User: What chemical problem does this site on 4a-hydroxytetrahydrobiopterin dehydratase from Anaerolineaceae pose for a nanobody?

The target sequence is: MSQWERVENVPFNDPKEGYLKTLTILPGLGMEIWKTREIANLILARKNMGDHSIQCNIMFNFNNTVSISMDSEVDDERTLDELASKILAAISG

The starting nanobody is: QVQLQESGGGLVQAGGSLRLSCAASGNLSNAFLMGWYRQAPGKEREFVAGIFRKGRLNYADSVKGRFTISRDNAKNTVYLQMNSLKPEDTAVYYCAVFKRIRSSDLDDYEYWGQGTQVTVSS

Here is the predicted structure of the unmutated complex.
């Protein structure tokens, strides 16, 4: 059972802008968005890995950062870090 | 399965201080953010301050330098110290908990208190 968290700088002065951009990006990364909470600039998503899924919370903060947390019963921390890095690269690109 | 109990609201003169408390109970093992939101009459609810699981703090720009969030992990209680209060801080303040998703229970991820009124008179 692995848990992974990362807080990264993002180029959004308004966290709502990062939130809205991320909603458009995640499907292209194979991520299913199952819940959104605009009040918190929070996206609840998961990546289907076939026989399991990686659970992901993405929240944009007022200090020009994004908080990403991931949980998996099977995947190790390196796999989670690689997925988070892909998400962050797409958000910032 | 999380209960939130707020306290500490009231009426205060501009420039004064208040300290809000939020006692949380229930299953908090997956909580990743505990924090405060507020809603003024006729406005949407907005973020004020939050504390993440590993202790990282986050503040709305409008309150930086005036408000301080802190946590007592032994009591599962979050505090909001509000200094240099302004009439524009008048609102109902809500405690919130957001949980990470670890399973298929899609309705067990966010919890709110009932709110406490803060009124700042000029």
């Amino acid at each position: 059972m692995s848990q992974w968290e990362r807080v990264e700088n993002v180029p959004f002065n308004d966290p709502k802008e990062g939130y809205l951009k991320t909603l458009t990006i995640l499907p292209g990364l194979g991520m299913e968005i199952w819940k959104t909470r605009e009040i918190a600039n929070l996206i609840l998503a998961r990546k289907n890995m076939g026989d399991h899924s990686i659970q992901c919370n993405i929240m944009f903060n007022f200090n020009n950062t994004v908080s990403i947390s991931m949980d998996s019963e099977v995947d190790d921390e390196r796999t989670l870090d690689e997925l988070a890095s892909k998400i962050l690269a797409a958000i910032s690109g | 399965q999380v209960q939130l109990q707020e306290s500490g609201g009231g009426l205060v003169q501009a420039g004064g201080s208040l300290r809000l408390s939020c006692a949380a109970s229930g299953n908090l093992s997956n909580a990743f953010l505990m924090g405060w939101y507020r809603q003024a009459p006729g406005k949407e609810r907005e973020f004020v301050a939050g504390i993440f699981r590993k202790g990282r703090l986050n503040y709305a720009d409008s309150v930086k330098g005036r408000f301080t969030i802190s946590r007592d992990n032994a009591k599962n209680t979050v505090y909001l110290q509000m200094n240099s209060l302004k009439p524009e801080d008048t609102a109902v303040y809500y405690c919130a908990v957001f949980k990470r998703i670890r399973s298929s229970d899609l309705d067990d991820y966010e919890y709110w208190g009932q709110g406490t009124q803060v009124t700042v008179s000029s």

Expert: The site is mostly beta strands, with hydrophobic side chains lying among polar and charged ones. A binder has to cover the greasy patches while giving partners to the polar groups it takes out of water. None of these binders has been made or assayed, so all structures and binding effects are predictions.

Each candidate is compared with the parent, the best design so far. Numbering runs sequentially along each chain, without an antibody scheme.

User: What does R to K at position 102, in CDR3, do?

Expert: Computed binding goes down. The binder's R102 rests against target M1 and D71, whereas lysine only grazes these and Q3. Binder I101 also loses target L44. Keeping the positive charge is apparently not enough, and the parent stays.

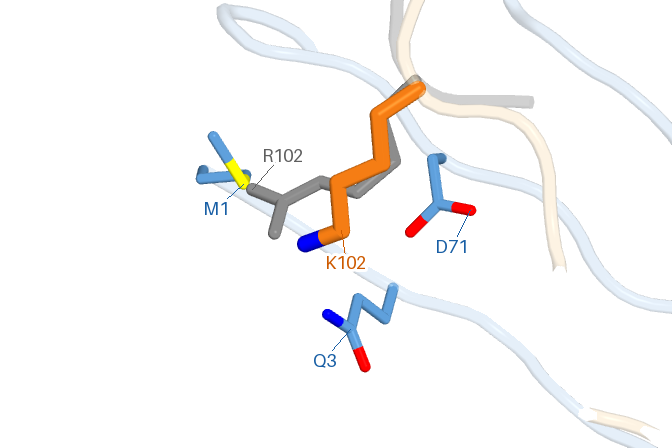
R to K at position 102 near target M1, Q3 and D71, with the old side chain gray, the new one orange and target residues blue. Only one of the repeated predictions is pictured each time, with dashes for its possible hydrogen bonds; the text follows the consensus of the predictions, so the two can differ.

User: And L to P at position 106, in the same loop?

Expert: This swap lowers computed binding and is dropped. Proline touches target W34 just as leucine does, but binder I101 loses target Q55. Proline restricts the backbone, so it may disturb the loop beyond its own position.

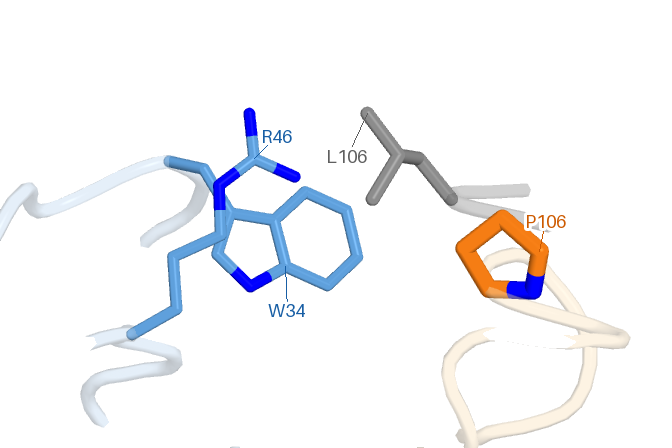
L to P at position 106, with target W34 and R46.

User: What about R to K at position 53, in CDR2?

Expert: Computed binding falls, so R53 stays. Its salt bridge to target E5 gives way to a faint touch on target Q3, and binder I101 loses target Q55. Arginine's longer reach and broad charged tip probably suit that acid better.

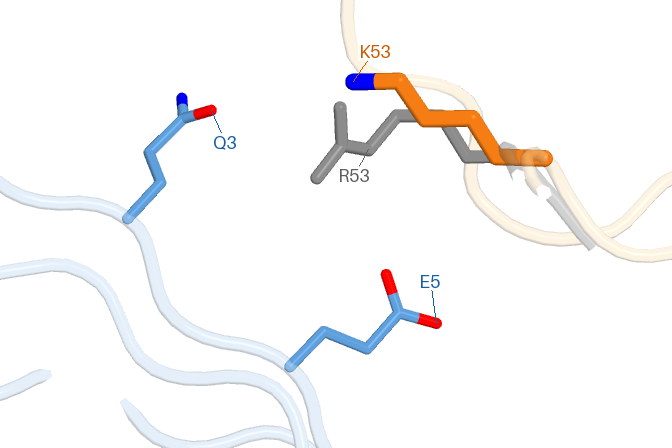
R to K at position 53, with target Q3 and E5.

User: How does Y to H at position 109, in CDR3, fare?

Expert: It takes computed binding down and is not kept. Tyrosine lies against target K35, R37 and L44. Histidine adds a hydrogen bond to K35 but loses R37, and the backbone of binder K99 loses its hydrogen bond to target N57. The smaller, more polar ring may cover this patch less well.

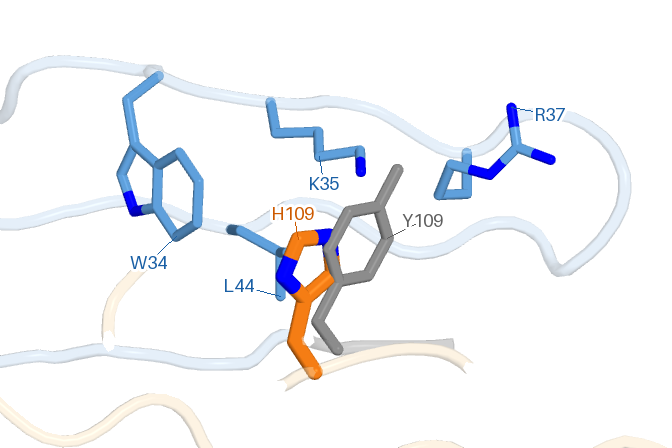
Y to H at position 109, with target W34, K35, R37 and L44.

User: What happens with R to G at position 102?

Expert: Computed binding drops, leaving the parent in place. Glycine gives up target M1 and D71 and only brushes Q55. Binder R100, L106 and W112 also lose contacts with target Q3, W34 and I39, respectively. Removing the side chain may both uncover surface and loosen the loop.

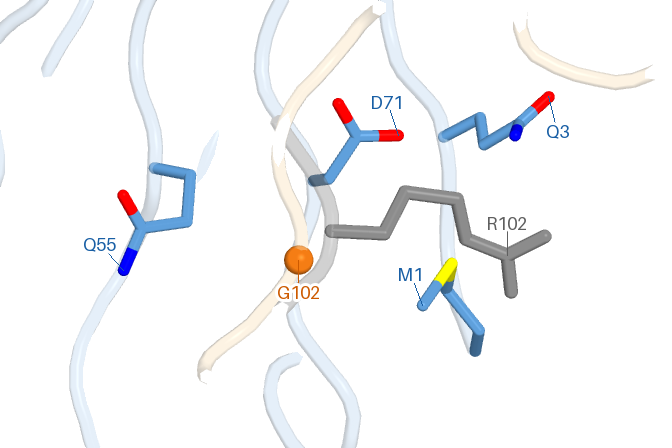
R to G at position 102, with target M1, Q3, Q55 and D71.

User: What about I to F at position 101 together with Y to F at position 109?

Expert: Computed binding goes up, and this candidate becomes the parent. F101 keeps isoleucine's contacts with target W34, L44 and Q55, adds A45, R46 and C56, and makes a backbone hydrogen bond to N57. F109 retains target K35, R37 and L44.

Elsewhere, binder F32 gains target N57, S67 and S69, while binder R100 loses target Q3 and S69 and binder W112 loses target I39. The broader ring at 101 plausibly fills its patch better, but this candidate cannot separate the two swaps.

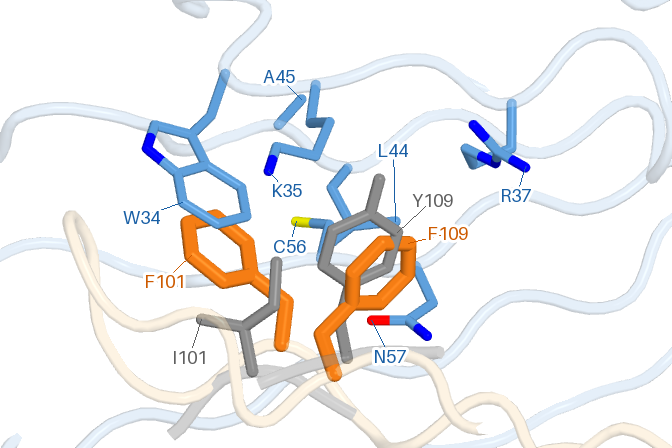
I to F at position 101 and Y to F at position 109, with target W34, K35, R37, L44, A45, C56 and N57.

User: And N to D at position 58, in CDR2?

Expert: Computed binding declines, so N58 remains. Asparagine hydrogen bonds to target N61 and the backbone of F62. Aspartate bonds to the backbones of F62 and N63 but loses the bond to N61. Although binder W112 regains target I39, placing a charge in the interface may cost more than the new contacts repay.

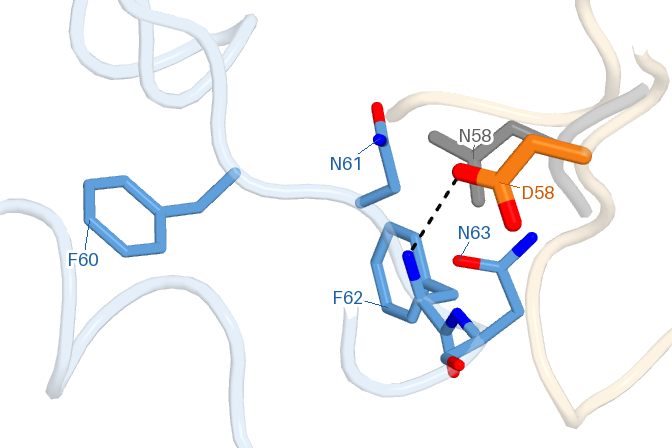
N to D at position 58, with target F60, N61, F62 and N63.

User: What does S to V at position 103, in CDR3, do?

Expert: It raises computed binding and is carried forward. Serine hardly reaches target Q55, while valine settles against it and makes a backbone hydrogen bond to it, though binder F101 loses target C56. Branched valine favors an extended backbone, which may help align that bond.

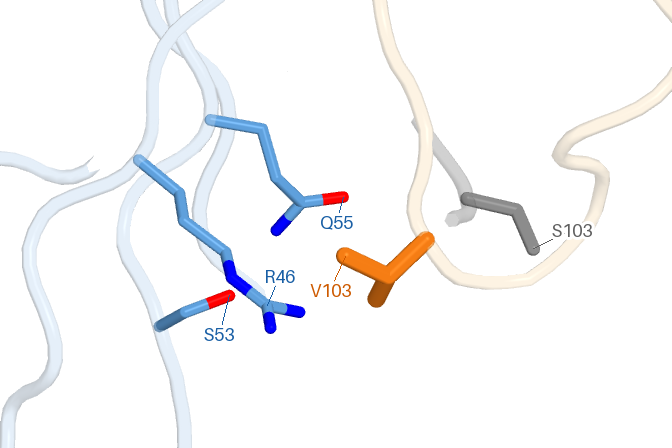
S to V at position 103, with target R46, S53 and Q55.

User: How about K to T at position 54, in CDR2?

Expert: Computed binding holds about level, and the parent stays. Threonine still touches target E5 but lacks lysine's salt bridge to it, and binder R100 loses a hydrogen bond to the backbone of target W4. The bridge may be dispensable because binder R53 and R100 can also pair with E5.

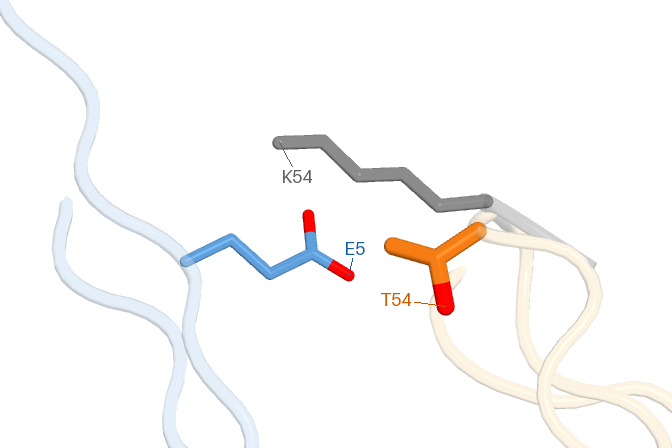
K to T at position 54, with target E5.

User: What follows from F to I at position 101?

Expert: Computed binding goes down sharply, so F101 is retained. Isoleucine keeps target W34 and L44 but loses A45, Q55 and the backbone bond to N57. Binder V103 and R100 lose their hydrogen bonds to target Q55 and W4, and binder F109 loses target L42. This reversal isolates position 101, where the ring seems both to cover the target and to position the surrounding loop.

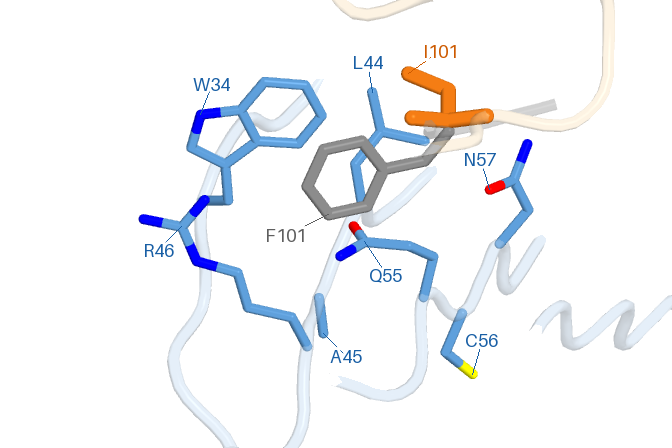
F to I at position 101, with target W34, L44, A45, R46, Q55, C56 and N57.

User: And F to S at position 98, also in CDR3?

Expert: Computed binding falls steeply, and the swap is discarded. F98 covers target A40 and L42, a hydrophobic patch that small, polar serine probably cannot fill. The candidate has no reliably predicted placement, so its contacts cannot be described.

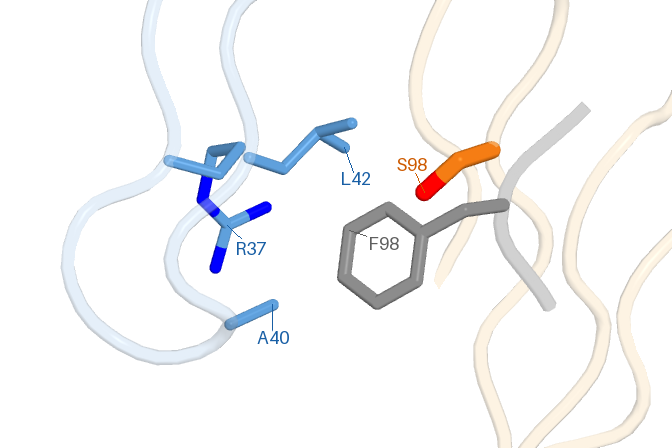
F to S at position 98, with target R37, A40 and L42.

User: What about F to K at position 32, in CDR1?

Expert: There is a large drop in computed binding, and F32 stays. Its ring spreads over target N57, M59, S67 and S69. With lysine the modelled complex is too uncertain to read, but a flexible, charged chain is presumably a poor substitute for that flat surface.

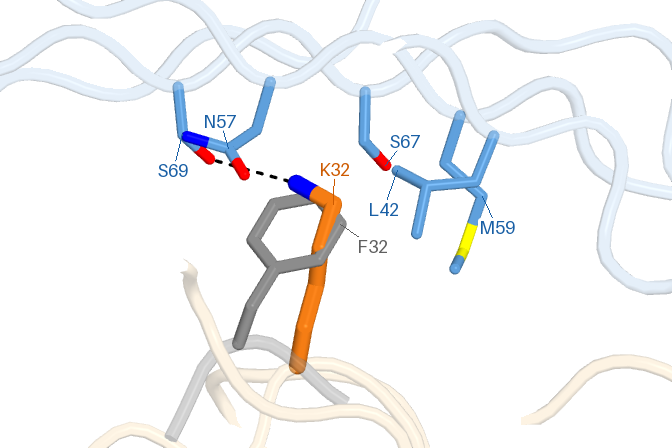
F to K at position 32, with target L42, N57, M59, S67 and S69.

User: How do L to Y at position 33, in CDR1, and V to Q at position 103 fare together?

Expert: They send computed binding far down, and neither is kept. Y33 touches target M59 as leucine does. Q103 gains hydrogen bonds to target R46 and S53 but loses the backbone bond to Q55. Binder F32 trades target S67 and S69 for L42, and binder R102 stops resting on target D71. Either swap could be responsible, and the new hydrogen bonds do not rescue the pair.

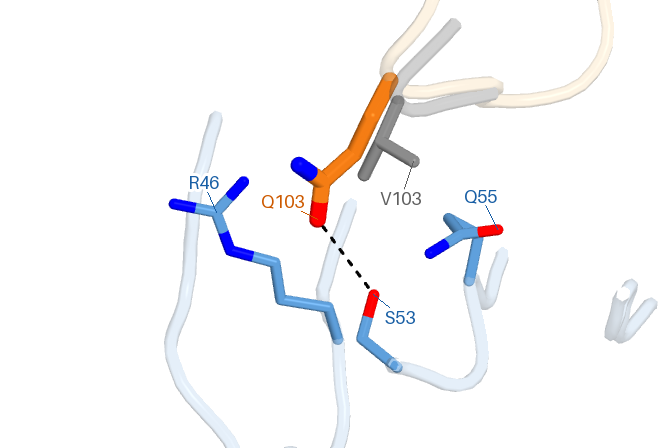
V to Q at position 103, with target R46, S53 and Q55.

User: What happens with R to H at position 56, in CDR2?

Expert: Computed binding rises, making this candidate the parent. Histidine keeps arginine's contact with target V7 and adds a hydrogen bond to target N63. Its compact ring seems to place a polar nitrogen well without giving up the hydrophobic contact.

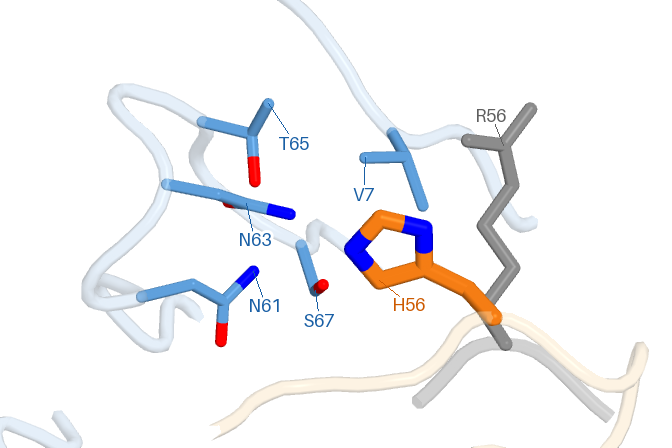
R to H at position 56, with target V7, N61, N63, T65 and S67.

User: And Y to F at position 59, in the same loop?

Expert: Computed binding is essentially unchanged, so the parent stands. Either ring only skims target F62, which suggests that the hydroxyl contributes little to the interface.

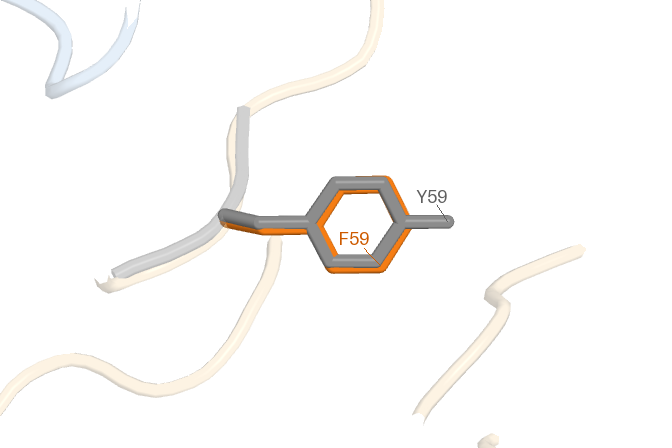
Y to F at position 59, with no target residue close enough to be drawn.

User: What about F to V at position 32 with Y to M at position 59?

Expert: Computed binding plunges, and both swaps are dropped. V32 loses the ring's packing on target N57, M59, S67 and S69, merely grazing E5 and S69. Methionine, like tyrosine, hardly meets target F62. Despite some gains elsewhere, binder F98 loses target A40 and binder F101 loses target L44. The missing ring at 32 is the likelier cause, though neither swap is isolated.

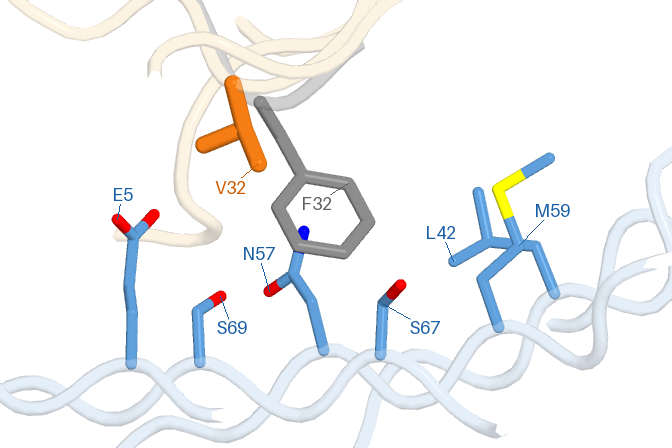
F to V at position 32, with target E5, L42, N57, M59, S67 and S69.

User: What does N to V at position 58 do?

Expert: It leaves computed binding about where it is, and N58 stays. Valine replaces the hydrogen bonds to target N61 and F62 with packing against N61 and N63, and binder K64 loses its bond to the backbone of target F62. Since neutral valine is tolerated, aspartate's trouble here is more likely its charge than a missing bond.

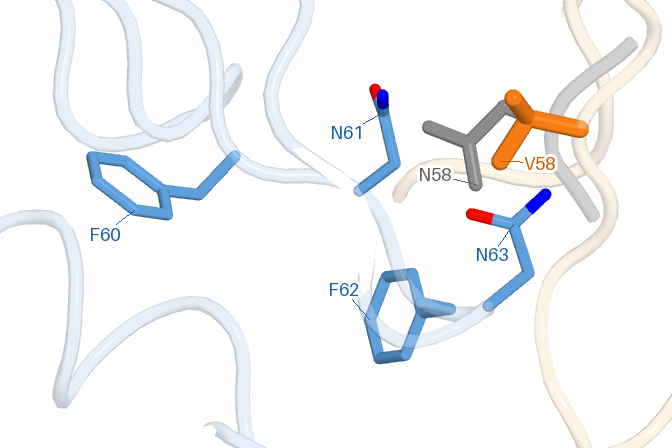
N to V at position 58, with target F60, N61, F62 and N63.

User: And K to R at position 54 with R to T at position 102?

Expert: Computed binding stays roughly steady, so the parent is retained. R54 touches target E5 as lysine does, while T102 replaces a salt bridge to target D71 with simple packing. Binder V103 trades target Q55 for E73, binder L106 gains a backbone hydrogen bond to target W34, and binder D107 gains a salt bridge to target K35. These changes may offset one another, but threonine's effect alone is unknown.

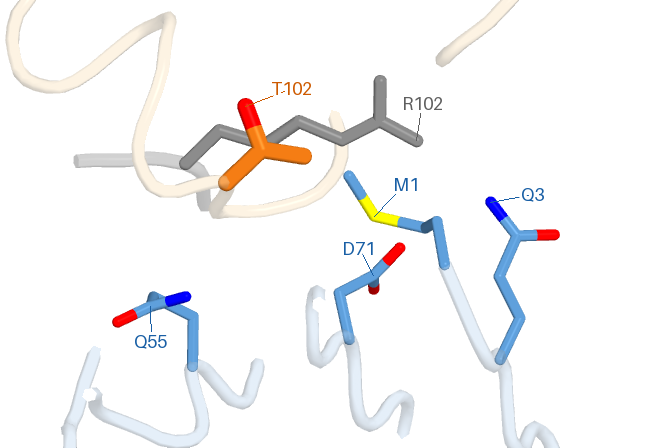
R to T at position 102, with target M1, Q3, Q55 and D71.

User: Which design is best overall?

Expert: It carries I to F at position 101, Y to F at position 109, S to V at position 103 and R to H at position 56. Its computed binding is far above that of the start, and its interface is confidently predicted.

Its sequence is: QVQLQESGGGLVQAGGSLRLSCAASGNLSNAFLMGWYRQAPGKEREFVAGIFRKGHLNYADSVKGRFTISRDNAKNTVYLQMNSLKPEDTAVYYCAVFKRFRVSDLDDFEYWGQGTQVTVSS

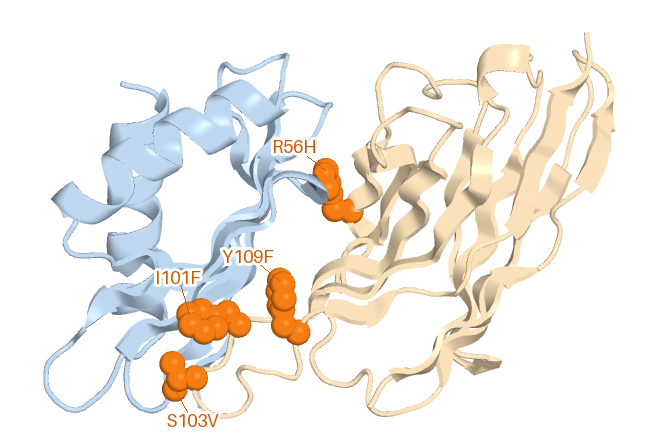
The whole final complex, with the target pale blue, the binder pale orange and the side chains that differ from the start as orange spheres.

User: What does this target want from a binder?

Expert: The predictions favor aromatic rings spread across the strands: binder F32 over target N57, M59, S67 and S69, F98 over target A40 and L42, and F101 over target W34, L44 and their neighbors. At binder position 109, phenylalanine or tyrosine covers target K35, R37 and L44. The framework also covers target I39 and F62, though no swap probes the residues that pack there.

Around these rings, they favor well-placed polar contacts: binder R53 paired with target E5, H56 bonded to target N63, and V103 offering its backbone to target Q55. Binder position 58 accepts neutral asparagine or valine, and positions 54 and 59 show some latitude. At 102, arginine beats lysine and glycine, although threonine is tolerated alongside R54.

They argue against replacing the rings at 32, 98 and 101 with smaller or charged side chains, and against lysine at 53, aspartate at 58, proline at 106 and histidine at 109. An extra hydrogen bond looks most useful when the surrounding packing is largely preserved.